# An antibody Fv against a Chloroflexota DUF4258 protein

Our target was a DUF4258 domain-containing protein from Chloroflexota, possibly a single domain of it: MSANLVITDHARQRMARRNVSKQQLSFILEHGEETHCAGARLVHLRRKDIPEPLRRVDKFARLEGVTVVLSSDSPTVMTVWRNRRHGLRRIRDKPRYSC

Our starting antibody Fv was: VH: EVQLQESGPSLVKPSQTLSLTCSVTGDSPPYQRESWIRKFPGNKLEYMGYIRNVRSTYYHPSLKSRISITRDTSKNQYYLQLNSVTTEDTATYYCASQRKGVWGAGTTVTVSS VL: DIVLTQSPATLSVTPGDSVSLSCRASQSGDFFAHWYQQKSHESPRLLIKYTLEIDSGIPSRFSGSGSGTDFTLSINSVETEDFGMYFCQQKDINFFTFGGGTKLEIK

Predicted complex (target, then binder):
Amino acid sequence: MSANLVITDHARQRMARRNVSKQQLSFILEHGEETHCAGARLVHLRRKDIPEPLRRVDKFARLEGVTVVLSSDSPTVMTVWRNRRHGLRRIRDKPRYSC
Amino acid sequence: EVQLQESGPSLVKPSQTLSLTCSVTGDSPPYQRESWIRKFPGNKLEYMGYIRNVRSTYYHPSLKSRISITRDTSKNQYYLQLNSVTTEDTATYYCASQRKGVWGAGTTVTVSS
Amino acid sequence: DIVLTQSPATLSVTPGDSVSLSCRASQSGDFFAHWYQQKSHESPRLLIKYTLEIDSGIPSRFSGSGSGTDFTLSINSVETEDFGMYFCQQKDINFFTFGGGTKLEIK
């Protein structure tokens, strides 16, 4: 049974609102730091995760702080959100996402 | 540093199943995307598929009916199964870590009666 | 399905020449191209990732460019160790494909 990454309708809507294309999603998933929190996998893109030459290219630079939420046990993108630097720390400290 | 090594038979008869193993050593974080790629005579590359976890697989549409990629995390090994092979499956088979951009040395498999 | 067409199929050059290898995608969009070099009896080596980023340890004579459907690998002043096969690749979420390759050979 072959299964590609599935993007939920909710995730597609959030991607559109945050102007994140499928190619940019793939970039975040490739370069971001993955953590396993509260039954989900979070892939978060920090500035240092963006290769130096690409930091000056707007379509990559603006992805800093984007988090992709994946199901822990299926190839499903559940949602996408944007964290400010300090906001990510507060999210990780909440019991639901405590890592 | 991540290193990958393919192993398995170098000769398989038509209609049989090709089974290859990829052994991964070095720093290997969980949830890596591990891939199988093959190179045909004539230097054409085909991305066969990948696995991230036991439920996260992708297979090339032309292979979906006869390919299986599985993982044994306790052994840090990945497996390729290709059923019902023909002479057109003769190729050099590589495993690769997509996130690291690292490929194994490759193993040549000939399908011949 | 995305098809990557590389041209030329073979490029014969003299060391010291500067060359450009083309990779064209069948669909437009925000696709990135990755470039690999493969010499005889070796595994592929990543040269350029995400269209522009030179991989660690790759000589600065290699560079990548392009956008949309058209991508280019450039080699400024080809050296004898550069002869071999060059492949472009796209890594989209659901579209993993390689181009047909360009053979760079000595004239």

The site comprised the target's N-terminal segment, a helical stretch from Lys22 to His31, and nearby strands, loops and helices. Binder residues are marked heavy or light, unmarked residues are the target's, and numbering runs sequentially along each chain. Every structure and binding effect here was computed, and none was measured.

## CDR-H2 and the light-chain loops

The starting Fv, our first incumbent, had no reliable pose. The predicted effect of heavy Y50F with light F31Y/N94Q on binding was neutral. This candidate also lacked a dependable pose, leaving no contacts to interpret.

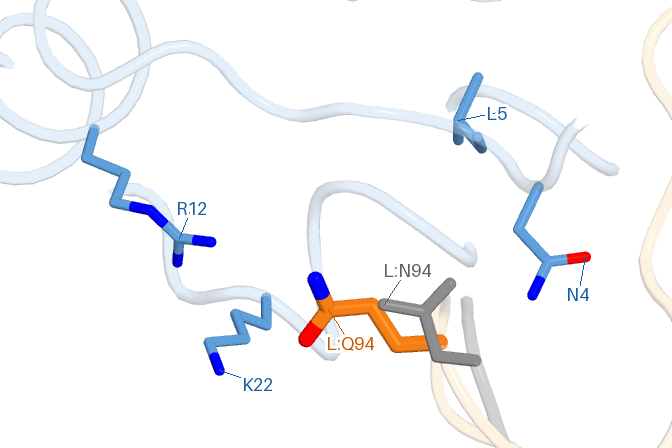
Light N94Q near target Asn4, Leu5 and Lys22, with the old side chain gray, the new orange and the target blue. Here and below, any dashes link polar atoms that lie close in one sampled model; the text follows the consensus of the predictions, so the two can differ.

Compared with the incumbent, heavy R55I with light E53D/I93V produced tighter predicted binding and was carried forward. A pose emerged: heavy Ile55 lay against Arg41, light Asp53 against Pro53 and Leu54, and light Val93 against Leu5, Leu25 and Ser26. Removing a positive charge near Arg41 may have helped, but no substitution was tested alone.

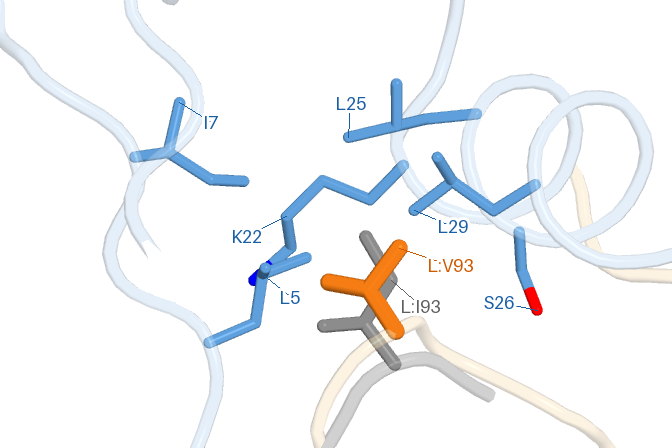
Light I93V with target Leu5, Leu25 and Ser26.

Heavy I55F/Y58D with light F31Y probably impaired binding, by the prediction. The original side chains had touched Arg41, Asn4 and Gln23, respectively. Now the whole pose became uncertain, obscuring which change mattered.

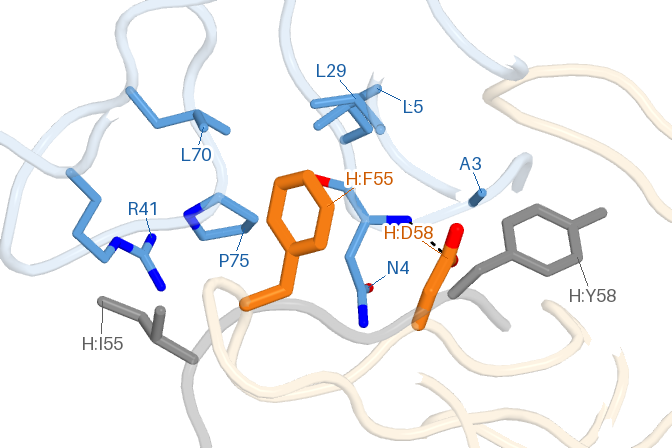
Heavy I55F/Y58D with target Asn4, Arg41 and Pro75.

With heavy T57V, predicted binding stayed about level with the incumbent. Threonine had only grazed the target's N-terminus, and similarly sized valine did likewise, suggesting that the hydroxyl contributed little.

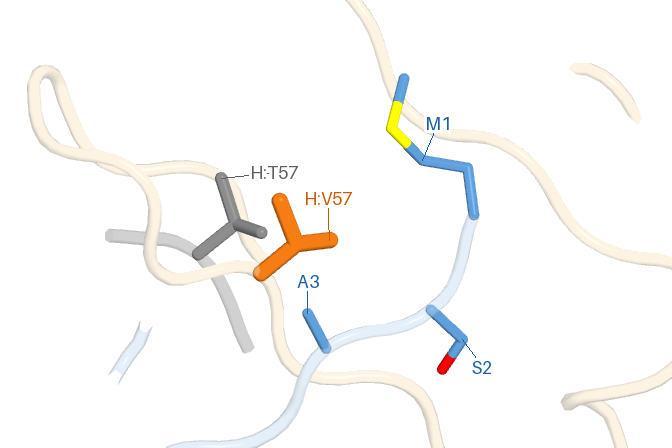
Heavy T57V with target Met1, Ser2 and Ala3.

The heavy Y59F/R99E, light F96W variant was predicted to bind worse. Heavy Phe59 lost the tyrosine's hydrogen bonds to Ser2 and Asn4, heavy Glu99 put negative charge near Glu30, and light Trp96 found no lasting contact. Light Asp92 also lost its salt bridge to Lys22. Any of these could have contributed.

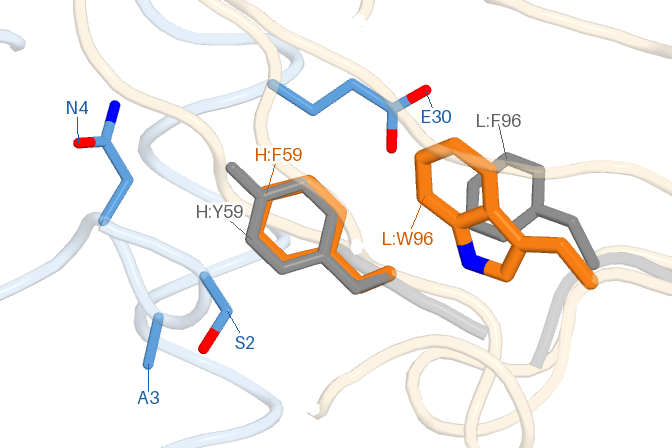
Heavy Y59F and light F96W with target Ser2, Asn4 and Glu30, the old binder overlaid on the new pose.

## The light chain around Gln23 and Leu54

The predicted effect of light K91F was strongly favorable, making it the incumbent. Lysine had formed a salt bridge with Glu30, whereas phenylalanine merely brushed Ser26. Meanwhile, light Asp30 left Lys59 and, with the light Phe31 backbone, hydrogen-bonded to Gln23. The benefit plausibly came from this reseating of CDR-L1.

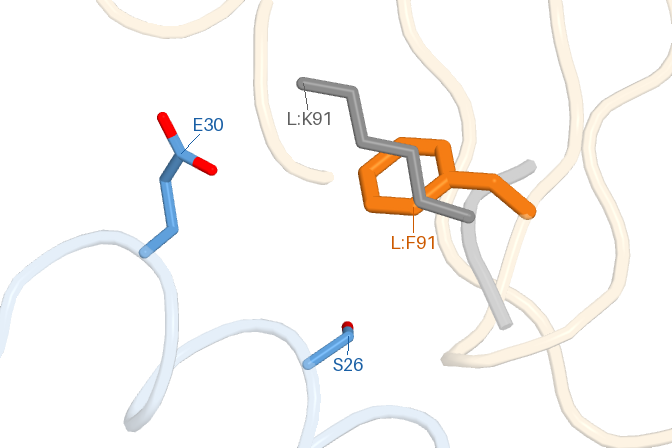
Light K91F with target Ser26 and Glu30.

Light D53I produced predicted binding equivalent to the incumbent's and was set aside. Aspartate in CDR-L2 had rested on Leu54, and isoleucine reached Pro53 too, but the added hydrophobic contact brought no evident benefit.

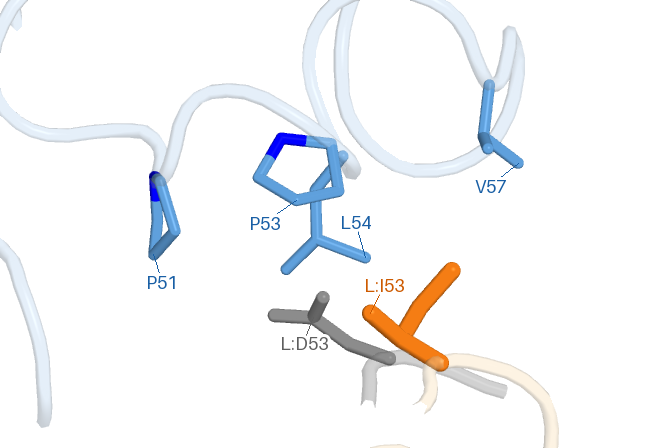
Light D53I with target Pro53 and Leu54.

Light G29V was predicted to impair binding severely. Glycine had made no stable contact, and valine only skimmed Gln23. However, light Asp30 and Phe31 lost their Gln23 hydrogen bonds and shifted toward Lys59. Glycine probably allowed a loop shape that branched valine resisted.

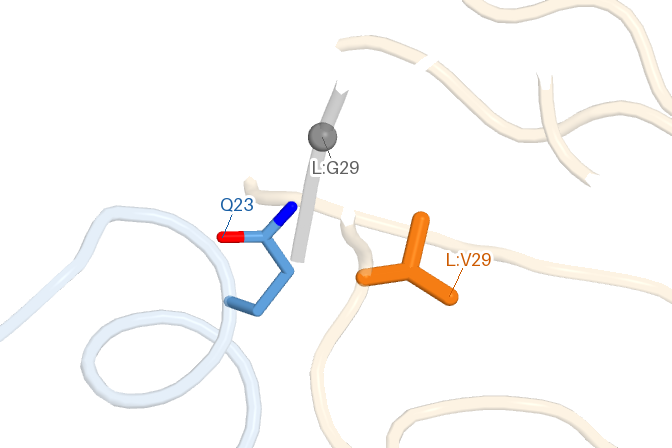
Light G29V with target Gln23, the old binder overlaid on the new pose.

## CDR-L2 and CDR-L3 along the helix

For heavy Q32K/Y59N with light Y50F/V93Y, predicted binding deteriorated relative to the incumbent. Heavy Lys32 lost a faint contact with Glu34, and heavy Asn59 left Ser2. Light Phe50, lacking the hydroxyl, lost the His31 hydrogen bond, along with packing against Leu54 and Phe60. Light Tyr93 reached Ile7 but left Leu25. The cost could not be apportioned.

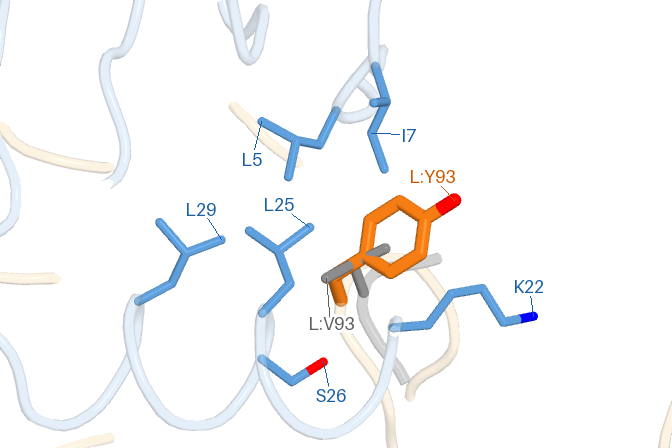
Light V93Y with target Leu5, Ile7, Leu25 and Ser26.

The heavy Q32L/T57R, light F32V/Y50F variant was expected to bind much worse. Neither new heavy side chain engaged the target appreciably. Light Val32 lost the contacts that the larger ring had made with Phe27 and Lys59, while light Phe50 again missed the His31 hydrogen bond and Leu54. Thinner coverage of the helical face was a likely cause.

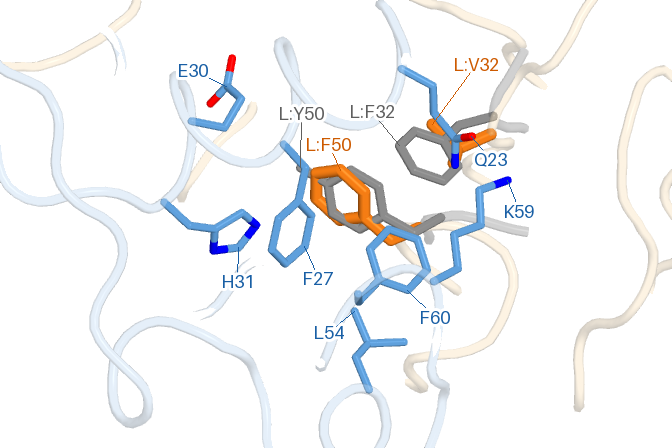
Light F32V/Y50F with target Phe27, His31, Lys59 and Phe60.

The computed effect of light Y50Q alone was strongly detrimental. Glutamine kept the His31 hydrogen bond and Phe27 contact but lost Leu54 and Phe60, and light Asp30 released Gln23. Hydrogen bonding was apparently insufficient without the tyrosine's broad ring.

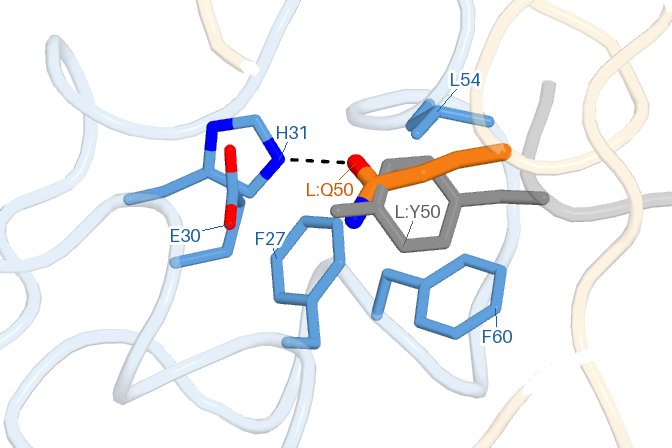
Light Y50Q with target Phe27, His31, Leu54 and Phe60.

Against the incumbent, light Y50V/L52M/V93D produced far looser predicted binding. No trustworthy pose remained. The candidate had removed the light Tyr50 ring, altered a contact with Leu54 and Val57, and put a charge where light Val93 had met Leu5 and Leu25, presumably a poor setting for aspartate.

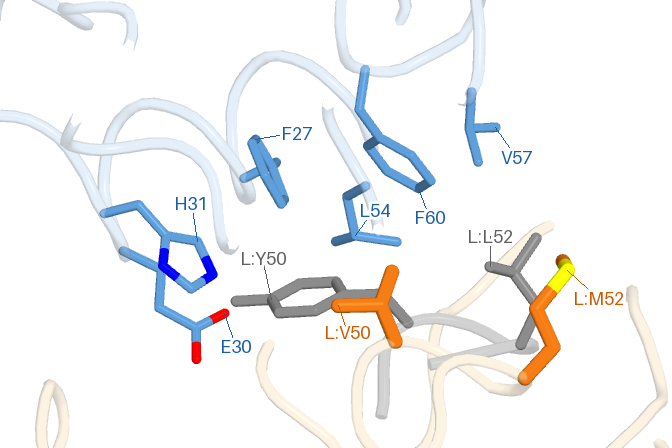
Light Y50V/L52M with target Phe27, His31, Leu54 and Val57.

## Across both chains, from Leu5 to Glu34

Heavy N53L/Y58N/Y59R with light D53P probably impaired binding greatly, according to the prediction. Heavy Leu53 settled against Glu34 and Leu70, but heavy Asn58 kept little contact with Asn4, and heavy Arg59 traded a hydrogen bond with Asn4 for one with the Ser2 backbone. Light Pro53 left Leu54. The pose shifted and CDR-L1 lost hydrogen bonds to Gln23, which may have outweighed the new contacts.

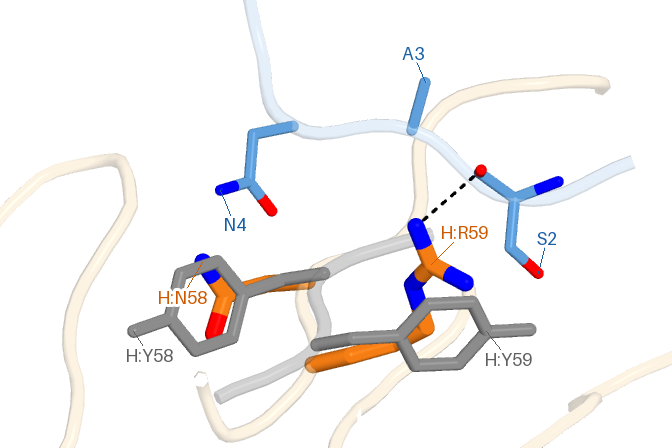
Heavy Y58N/Y59R with target Ser2, Ala3 and Asn4.

With heavy R33Q and light D30H/F91I/V93Y, predicted binding deteriorated sharply and the pose became unreliable. Heavy Arg33 had formed a salt bridge with Glu30, and light Asp30 had held Gln23. Replacing both may have been costly, though the two CDR-L3 substitutions could have shared responsibility.

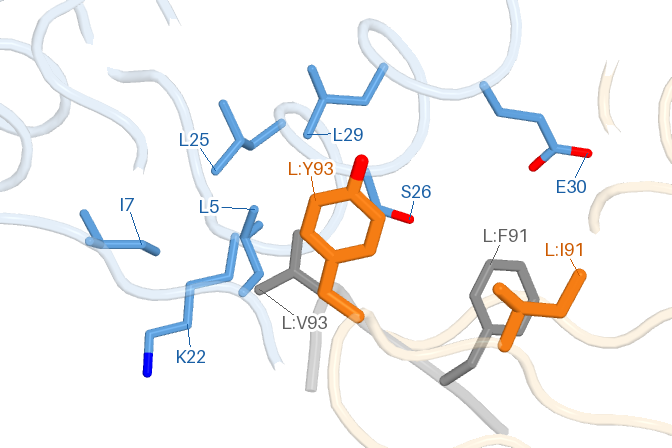
Light F91I/V93Y with target Leu5, Leu25, Ser26 and Glu30.

The light D53G variant was predicted to bind about as well as the incumbent, which stayed. Glycine scarcely reached Pro53 and Leu54. Together with the isoleucine result, this suggested that the side chain here mattered little.

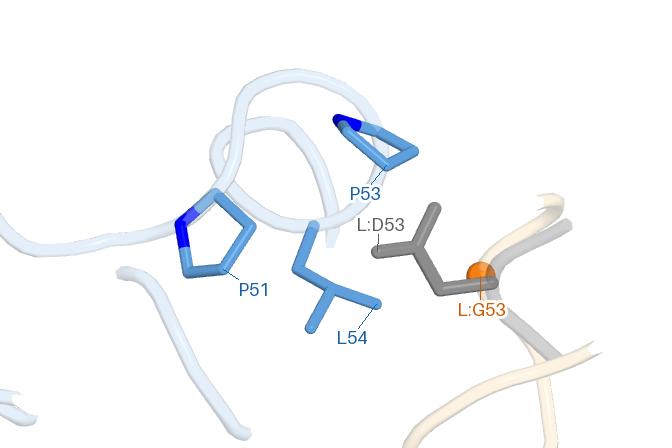
Light D53G with target Pro53 and Leu54.

The predicted effect of heavy Y31G/T57L with light L52T/D92S was favorable, and this candidate became the incumbent. Heavy Leu57, unlike the loosely placed threonine, packed against Pro75 and formed a backbone hydrogen bond with Leu5. Heavy Gln32 and Arg52 gained hydrogen bonds to the backbones of Glu34 and Gly32, respectively. Heavy position 31 remained out of contact, light Thr52 left Leu54 and Val57, and light Ser92 gave up the Lys22 salt bridge. Closer heavy-chain seating seemingly compensated, but no single substitution could be credited.

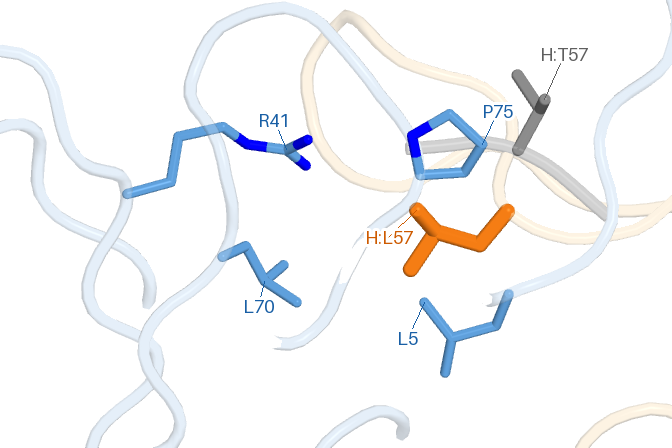
Heavy T57L with target Leu5 and Pro75, the old binder overlaid on the new pose.

Compared with the incumbent, light V93F produced much looser predicted binding. Phenylalanine retained Leu5, Lys22 and Leu25, reached Ile7, and exchanged packing on Ser26 for a backbone hydrogen bond. Heavy Arg52 lost its packing against Glu34. These contacts hardly explained so large a drop, though the ring may have been too bulky.

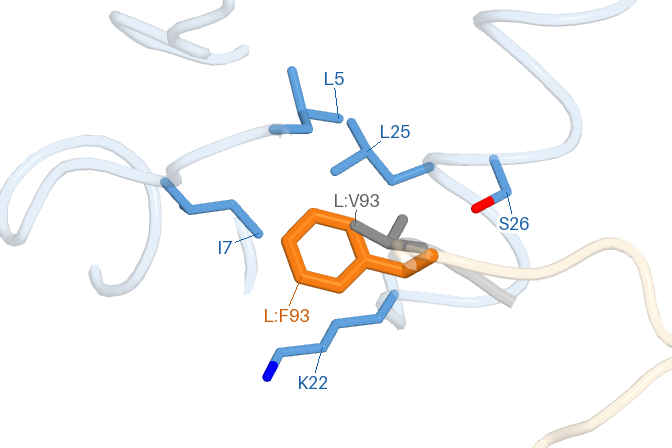
Light V93F with target Leu5, Ile7, Lys22 and Leu25.

## The interface as a whole

The best design carried heavy Y31G/R55I/T57L and light L52T/E53D/K91F/D92S/I93V. It had a confident modelled interface and far better predicted binding than the start.

Its sequence was: VH: EVQLQESGPSLVKPSQTLSLTCSVTGDSPPGQRESWIRKFPGNKLEYMGYIRNVISLYYHPSLKSRISITRDTSKNQYYLQLNSVTTEDTATYYCASQRKGVWGAGTTVTVSS VL: DIVLTQSPATLSVTPGDSVSLSCRASQSGDFFAHWYQQKSHESPRLLIKYTTDIDSGIPSRFSGSGSGTDFTLSINSVETEDFGMYFCQQFSVNFFTFGGGTKLEIK

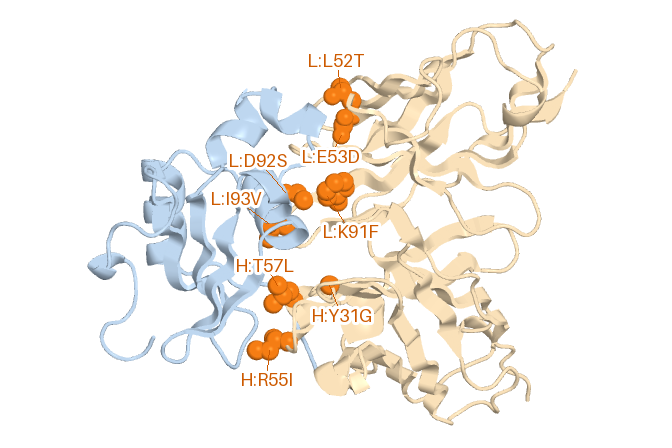
The final complex, with the target pale blue, the binder pale orange and side chains differing from the start as orange spheres.

On the light chain, the predictions favored tyrosine at 50, covering Phe27, Leu54 and Phe60 while hydrogen-bonding to His31, and compact, hydrophobic valine at 93 against Leu5 and Leu25. They favored phenylalanine over lysine at light 91, and glycine at light 29, beside the light Asp30 and Phe31 that held Gln23. Light Phe32 added aromatic packing, while light 53 tolerated aspartate, isoleucine or glycine.

On the heavy chain, the favored design paired Arg33 and Arg52 with the target's acidic Glu30 and Glu34, and set aliphatic heavy Ile55 and Leu57 against Pro75, although these choices were never tested singly. The clearest things to avoid, by prediction, were losing the ring at light 50, adding one at light 93, and putting a branched side chain at light 29.